User: The target is a bacterial methylated-DNA--protein-cysteine methyltransferase.

Target sequence: MKKRFSYQTKIGNIYITEDKSSIVGINFKKPLTPAEEVETLLMREAFTQIEEYLAGRRKEFRLPLKPKGTYFQEKVWEELQKIPYGHTVSYKEIAQAIGQPKAMRAVGQANNKNNIAICIPCHRVISADGKLSGYAGGVKVKQFLLDLEREVIKKEGIKNAI

Starting minibinder sequence: MKLTKEEAEKELIEFFKQYKEAELEIQARLIIHLFEEQGKRSGKSIREVYQENKEIIKEYDPKLLEIFEEELKRR

In silico complex, binder last:
Amino acid sequence: MKKRFSYQTKIGNIYITEDKSSIVGINFKKPLTPAEEVETLLMREAFTQIEEYLAGRRKEFRLPLKPKGTYFQEKVWEELQKIPYGHTVSYKEIAQAIGQPKAMRAVGQANNKNNIAICIPCHRVISADGKLSGYAGGVKVKQFLLDLEREVIKKEGIKNAI
Amino acid sequence: MKLTKEEAEKELIEFFKQYKEAELEIQARLIIHLFEEQGKRSGKSIREVYQENKEIIKEYDPKLLEIFEEELKRR
Repeated sequence: MKKRFSYQTKIGNIYITEDKSSIVGINFKKPLTPAEEVETLLMREAFTQIEEYLAGRRKEFRLPLKPKGTYFQEKVWEELQKIPYGHTVSYKEIAQAIGQPKAMRAVGQANNKNNIAICIPCHRVISADGKLSGYAGGVKVKQFLLDLEREVIKKEGIKNAI
Repeated sequence: MKLTKEEAEKELIEFFKQYKEAELEIQARLIIHLFEEQGKRSGKSIREVYQENKEIIKEYDPKLLEIFEEELKRR
């Protein structure tokens, strides 16, 4: 049986879903799939890491993530996880990386359907013109996460130049 | 109502049943959370809870014990 619990963060409520000792969902809206409403130790660890990230103290997540989707979706989500903290790529670049350069629209749909928000960094994919769209938590959350990462990198650059 | 030593040991054994397929670094970090909760319920520090359960962890997997000590130092 899947297990689920909700947490409040400064970007809104998140719902963490666990299955067989892995994180299978981090969502901004309560999923419709059935789950036992219980907090687990793994969810507390995931929430701890998310809070550290939102505070600008964490750049990488160390969690057992198992997003489930179609073969195409999982290929897209795998490529998203290669995008470094503080960097962005275009939907076209992701389509090229998975060997389907004409599939930009489908990549955008897969990006928007990311099961594990934040930890799989779908917020780091933007259109080539810089426009923000297609984020499960909405454009305001996407912009917040991008600004957070940018500000952390900027501050580290200033400190390292001393 | 205080958590007894026997109850705490049972919780740790059930933890191993649930998470034995997870990587050891994950298990270690989760055990830290478990011991923090147990400490609150028993009036003990995390170190006291650890010392009381150290042999159970060692019997389960000596490598996990080493990894746990490394993770604990990061706190």

Reply: All structures and binding outcomes here are computed predictions, with no experiment to support them.

User: What does E14Q/E37D do to the starting binder?

Reply: It is predicted to improve binding, so this candidate becomes the parent sequence. Position 14 has no steady target contact either way. On the binder's second helix, the shorter Asp37 keeps Glu37's salt bridge to target Arg44 but loses its packing there. These contacts don't explain the gain, and neither substitution can be credited alone.

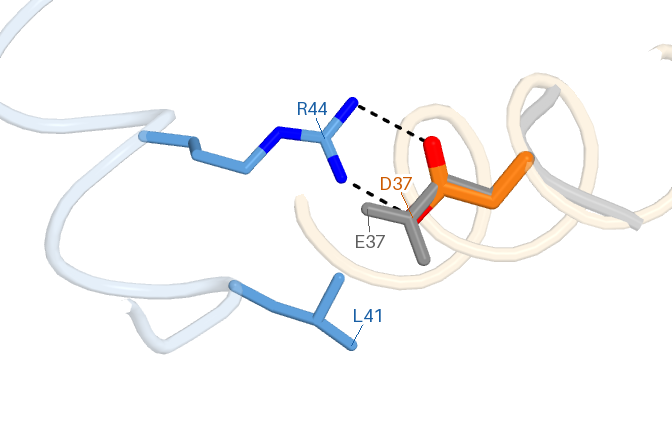
E37D near target Leu41 and Arg44, with the old side chain gray, the new one orange and target residues blue. In every panel, a dashed line is a polar contact in that particular model; a bond that most other predictions lack is treated as absent in the text.

User: What about F15V/L34D?

Reply: The pair is predicted to be neutral, and the parent sequence stays. Phe15, on the binder's first helix, packs against target Leu41, which the smaller Val15 only grazes. Position 34 just brushes Leu41 as either leucine or aspartate, and binder Ile26 gains packing against target Arg62.

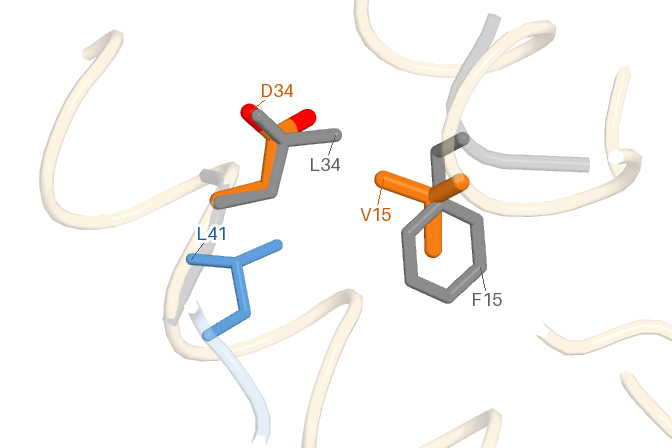
F15V and L34D beside target Leu41.

User: And L34D alone?

Reply: Predicted binding is weaker. Asp34 now rests against target Leu41, where a charge may be a poor match for the hydrophobic surface. The comparison suggests that F15V offsets this cost in the previous candidate.

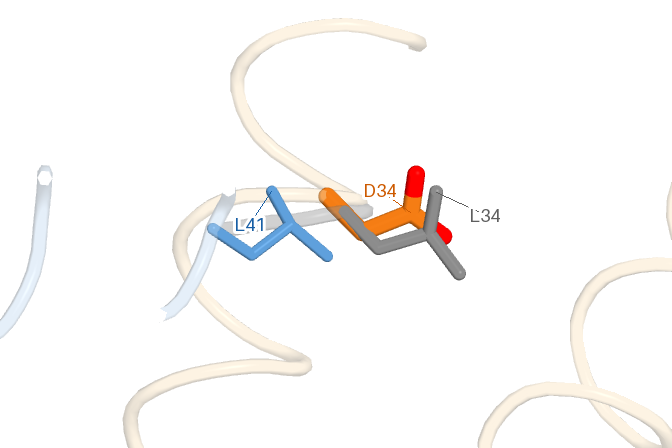
L34D beside target Leu41.

User: How does E25V/D37P fare?

Reply: It is predicted to destabilize the complex. Binder Val25 packs against target Arg62 without Glu25's salt bridge, and Pro37 gives up the bridge to target Arg44. Binder Glu23 picks up a bridge to Arg62, apparently too little compensation. Proline may also strain the helix.

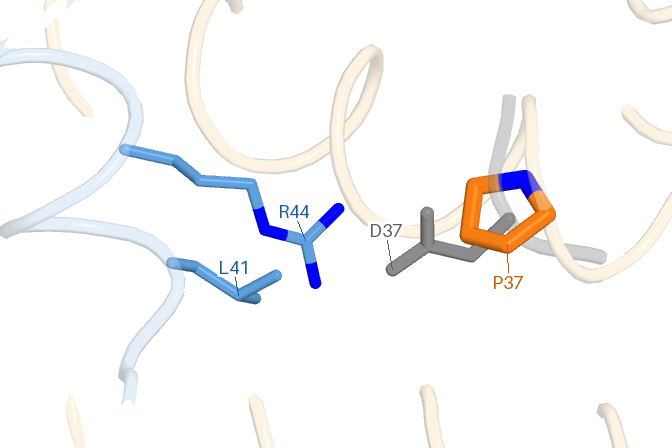
D37P with target Leu41 and Arg44.

User: What happens with Y19L/R29M?

Reply: Predicted binding is far weaker, and no reliable pose emerges. In the parent sequence, Tyr19 hydrogen-bonds to target Glu18 and packs against Ser21 and Leu42, while binder Arg29 forms a salt bridge with target Glu45. Leucine and methionine cannot supply those polar interactions, though either loss could dominate.

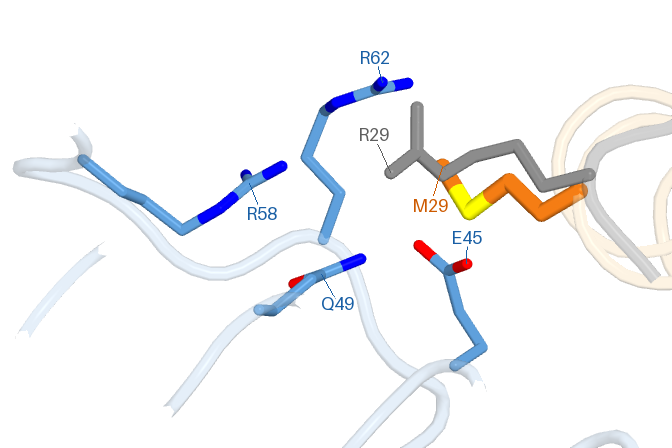
R29M with target Glu45, Gln49, Arg58 and Arg62.

User: What is the effect of E25Q/H33R?

Reply: It is predicted to impair binding. Binder Gln25 trades the salt bridge with target Arg62 for a hydrogen bond and packing. Binder His33 packs against target Arg44 and Glu45 and hydrogen-bonds to the latter. Arg33 bridges to Glu45 and hydrogen-bonds to target Thr48, but brings positive charge close to Arg44. That repulsion or the lost Arg62 bridge may outweigh the additions.

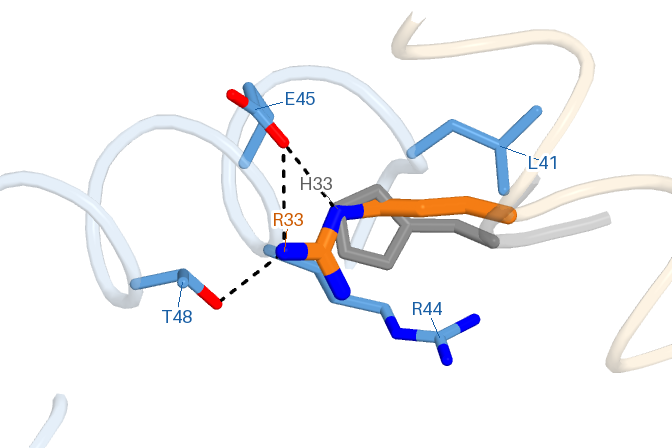
H33R among target Leu41, Arg44, Glu45 and Thr48.

User: How about L34V?

Reply: This substitution is predicted to be deleterious. Val34 packs against target Leu41, but binder Tyr19 loses its hydrogen bond to target Glu18 and its contact with Leu42. Binder Arg75 gains a bridge to target Glu45, while binder Arg74 approaches the like-charged target Arg62. The binder may be settling differently, at Tyr19's expense.

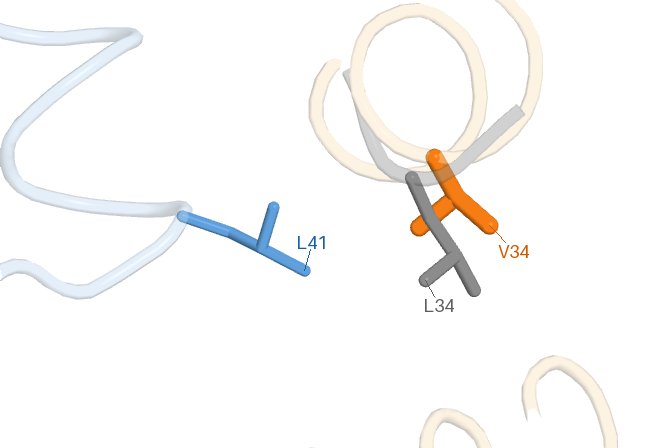
L34V beside target Leu41.

User: What does Q18E/A22L do?

Reply: It is predicted to boost binding greatly, making this the new parent sequence. Binder Glu18 keeps the backbone hydrogen bond to target Ser21 and adds a salt bridge to target Lys3, despite lying near the target's own Glu18. In the binder's loop, Leu22 packs against target Pro64, where alanine had no steady contact. Both the charge pairing and the hydrophobic contact plausibly help, but their shares can't be separated.

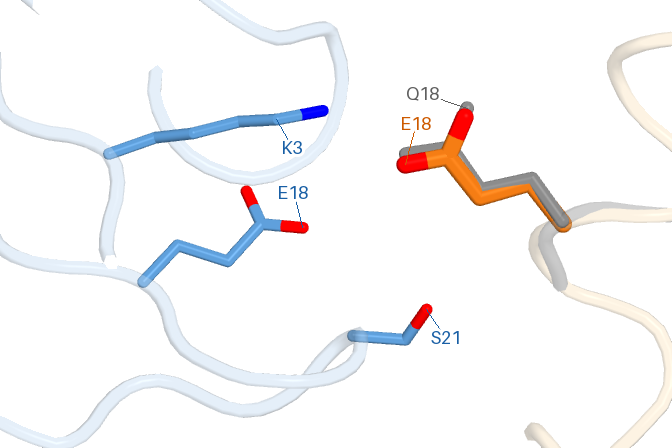
Binder Q18E with target Lys3, Glu18 and Ser21.

User: And E25R/H33V?

Reply: The pair is predicted to destabilize the complex severely, leaving no trustworthy pose. Binder Arg25 puts a positive charge where glutamate paired with target Arg62, and valine cannot reproduce His33's hydrogen bond to target Glu45. Either could contribute.

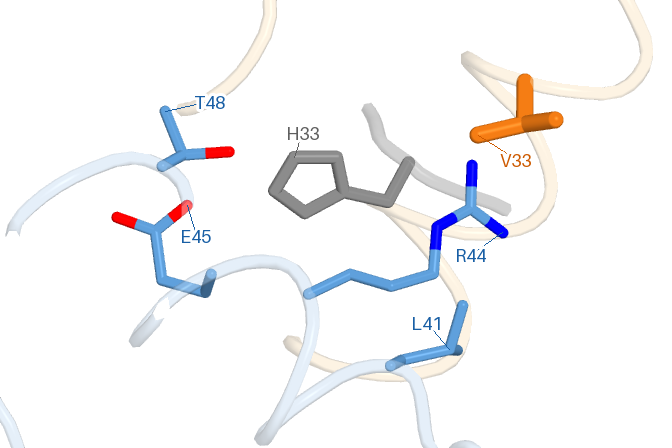
H33V laid onto the parent sequence's pose, with target Leu41, Arg44, Glu45 and Thr48.

User: What does H33Y do on its own?

Reply: It is predicted to diminish binding. Tyr33 keeps histidine's contacts with target Arg44 and Glu45 and adds a hydrogen bond to Thr48. However, binder Leu34 loses the packing it has against target Leu41 in the current parent sequence. The larger ring may nudge the helix out of place.

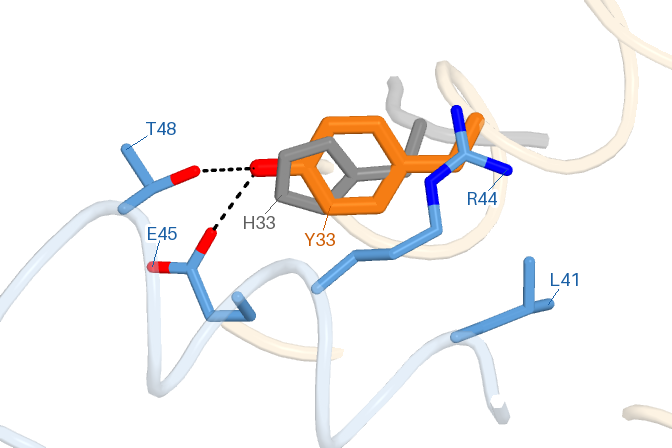
H33Y among target Leu41, Arg44, Glu45 and Thr48.

User: How does E18T/L30I compare?

Reply: Predicted binding is weaker. Binder Thr18 retains the backbone hydrogen bond to target Ser21 but loses the Lys3 bridge. Like leucine, binder Ile30 packs against target Leu41, Leu42 and Glu45. Although binder Ile26 gains contact with target Arg62, Phe15 leaves target Leu41 and Tyr19 loses its bond to target Glu18. The first helix seems less well anchored.

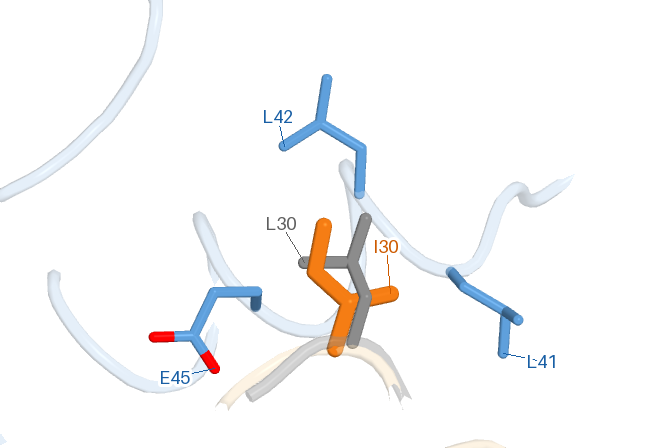
L30I against target Leu41, Leu42 and Glu45.

User: What about L30E/L34M?

Reply: It is predicted to be highly deleterious, and the binder has no credible placement. Both original leucines pack against target Leu41, with Leu30 also meeting Leu42 and Glu45. Glutamate at 30 would bring negative charge against hydrophobic residues and an acid, a likely problem, though methionine's part is unresolved.

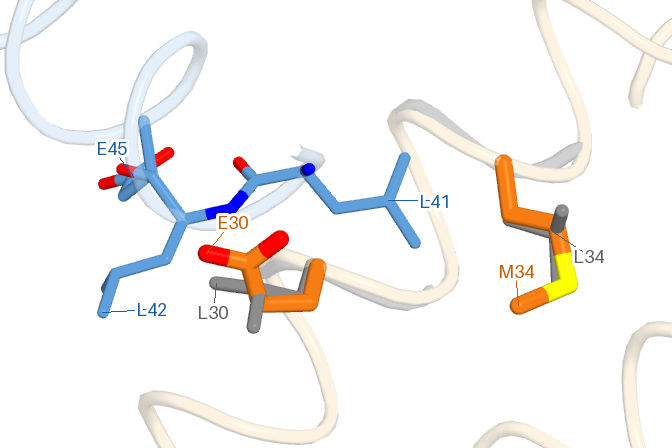
L30E and L34M laid onto the parent sequence's pose, with target Leu41, Leu42 and Glu45.

User: What does F15T do?

Reply: It is predicted to stabilize the complex and is carried into the parent sequence. Thr15 packs against target Leu41 just as phenylalanine does, so the contacts leave the gain unexplained. Together with the earlier valine candidate, it suggests that this position needs no large ring.

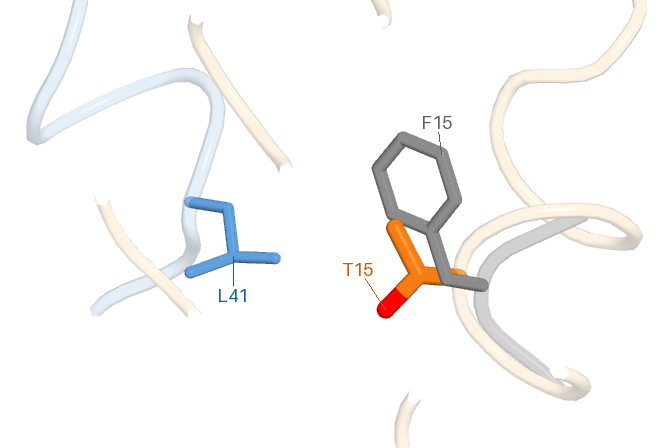
F15T beside target Leu41.

User: And L30F/L34F?

Reply: Predicted binding is much weaker, with no dependable pose. Phenylalanines preserve the hydrophobic character of the binder's leucines, but their rigid rings may be too bulky for the space around target Leu41 and Leu42.

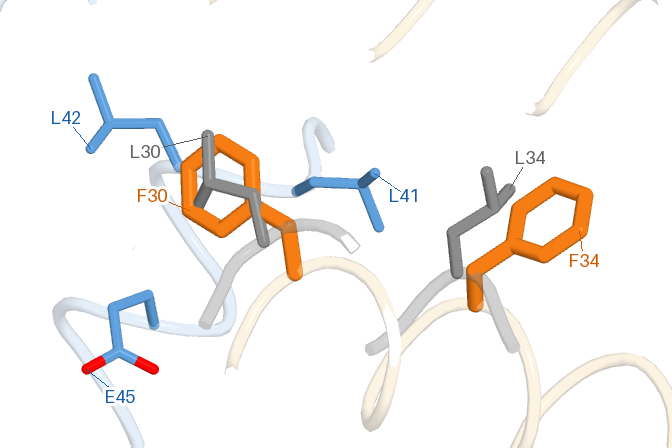
L30F and L34F with target Leu41, Leu42 and Glu45.

User: What comes of L22I/E36M?

Reply: Predicted binding is about the same, so the parent sequence is retained. Binder Ile22 preserves the packing against target Pro64. Met36 loses Glu36's salt bridge to target Arg44, which may be dispensable while binder Asp37 is available to pair with that arginine.

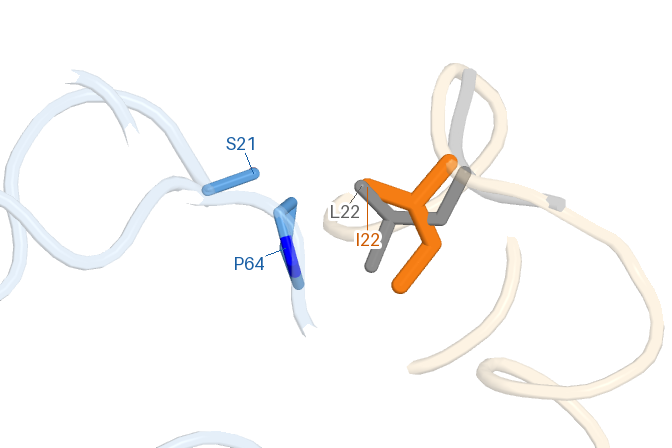
L22I near target Ser21 and Pro64.

User: How about L22I/E25R?

Reply: It is predicted to impair binding drastically, and no convincing pose is found. Since Ile22 is tolerated in the previous candidate, suspicion falls on binder Arg25, which would replace attraction to target Arg62 with repulsion. Every candidate that gives up Glu25 fares worse, though each carries another substitution too.

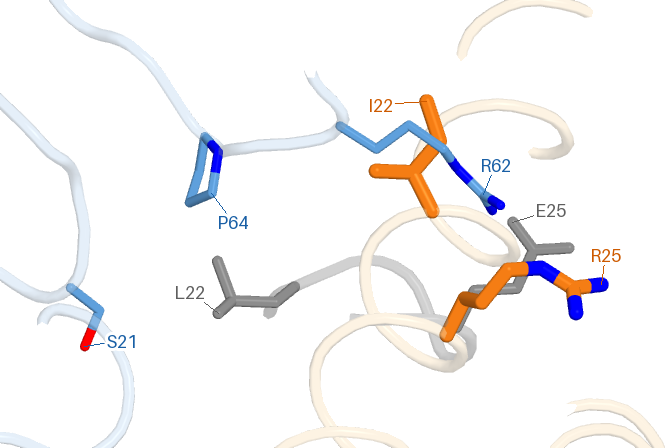
E25R and L22I with target Ser21, Arg62 and Pro64.

User: What does Q51E do?

Reply: It is predicted to be neutral and is not kept. Position 51, on the binder's third helix, makes no steady target contact as either glutamine or glutamate, so the added charge has no evident partner.

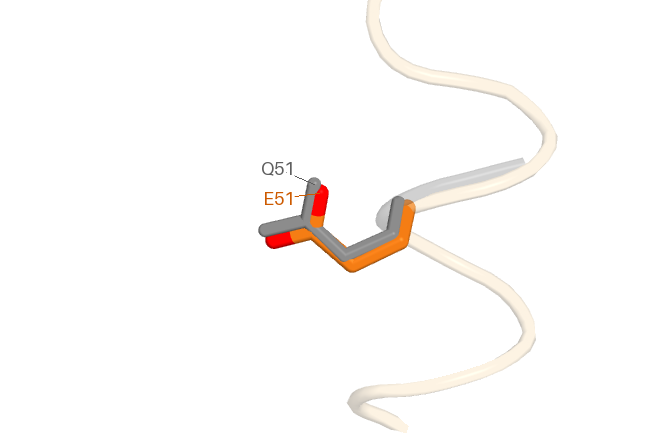
Q51E, with no target residue close enough to be drawn.

User: And L30D/D37W?

Reply: The pair is predicted to diminish binding sharply, with no reliable pose. Binder Asp30 would put a charge against target Leu41, Leu42 and Glu45, while tryptophan cannot keep Asp37's salt bridge to target Arg44. Every candidate replacing Leu30 does worse, though none changes it alone.

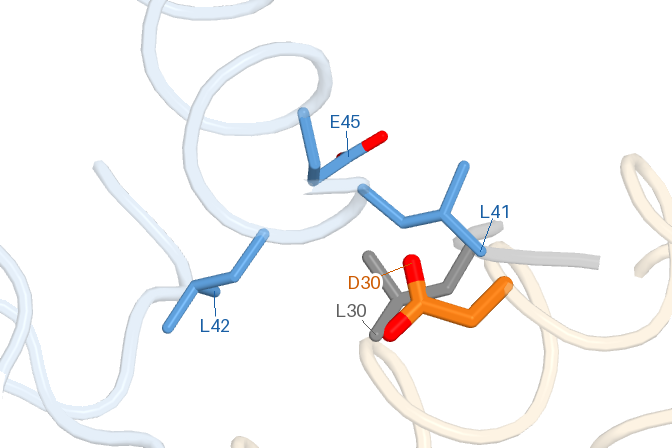
L30D with target Leu41, Leu42 and Glu45.

User: What happens with H33K/D37Y?

Reply: It is predicted to be strongly deleterious. Binder Lys33 bridges to target Glu45 and hydrogen-bonds to Thr48, but loses histidine's packing on Glu45. Binder Tyr37 packs against target Arg44 without a salt bridge. Removing an acid and adding a base near that arginine may account for the drop.

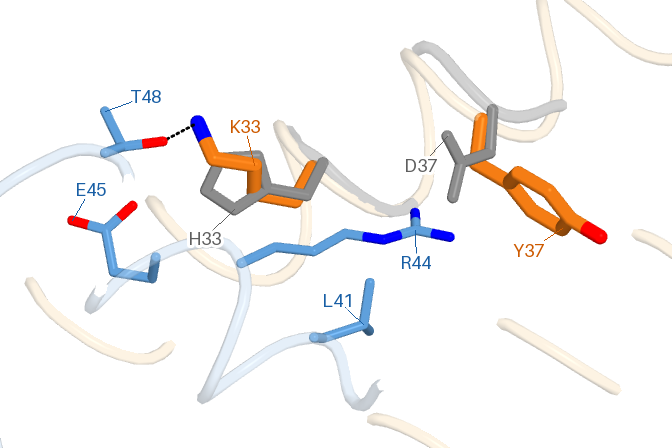
H33K and D37Y with target Leu41, Arg44, Glu45 and Thr48.

User: Which design is best overall, and what does this target want from a binder?

Reply: The best carries E14Q/F15T/Q18E/A22L/E37D. Its modelled interface is confident, and predicted binding is far stronger than at the start.

Final sequence: MKLTKEEAEKELIQTFKEYKELELEIQARLIIHLFEDQGKRSGKSIREVYQENKEIIKEYDPKLLEIFEEELKRR

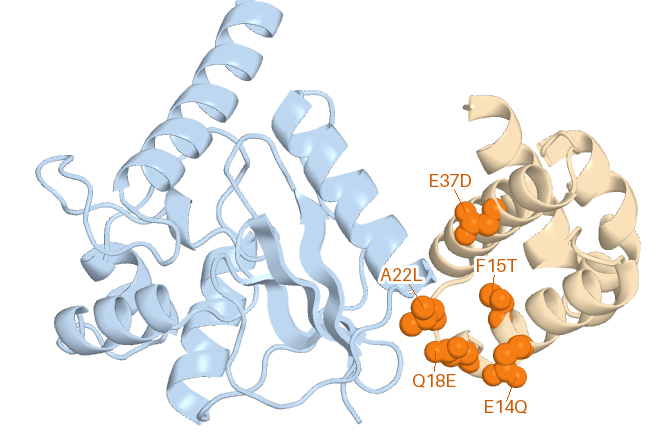
The final complex, with the target pale blue, the binder pale orange and side chains that differ from the start as orange spheres.

The predictions favor moderately sized side chains around target Leu41 and Leu42: leucines at binder positions 30 and 34, and threonine over phenylalanine at 15. Leucine or isoleucine at binder position 22 suits target Pro64, and binder Ile26 packs against neighboring Leu63.

Around that packing, they favor complementary charges: binder Glu18 for target Lys3, binder Glu23 and Glu25 for target Arg62, binder Asp37 for target Arg44, and binder Arg29 for target Glu45. Binder Tyr19 and His33 supply both packing and hydrogen bonds, to target Glu18 and Glu45 respectively. Binder positions 36 and 51 appear more tolerant.

The predictions disfavor acids or bulky rings at binder positions 30 and 34, positive charge at 25, loss of the acid at 37, and replacement of His33, even by residues that reach target Thr48. Much of this rests on paired substitutions, so individual preferences remain inferences.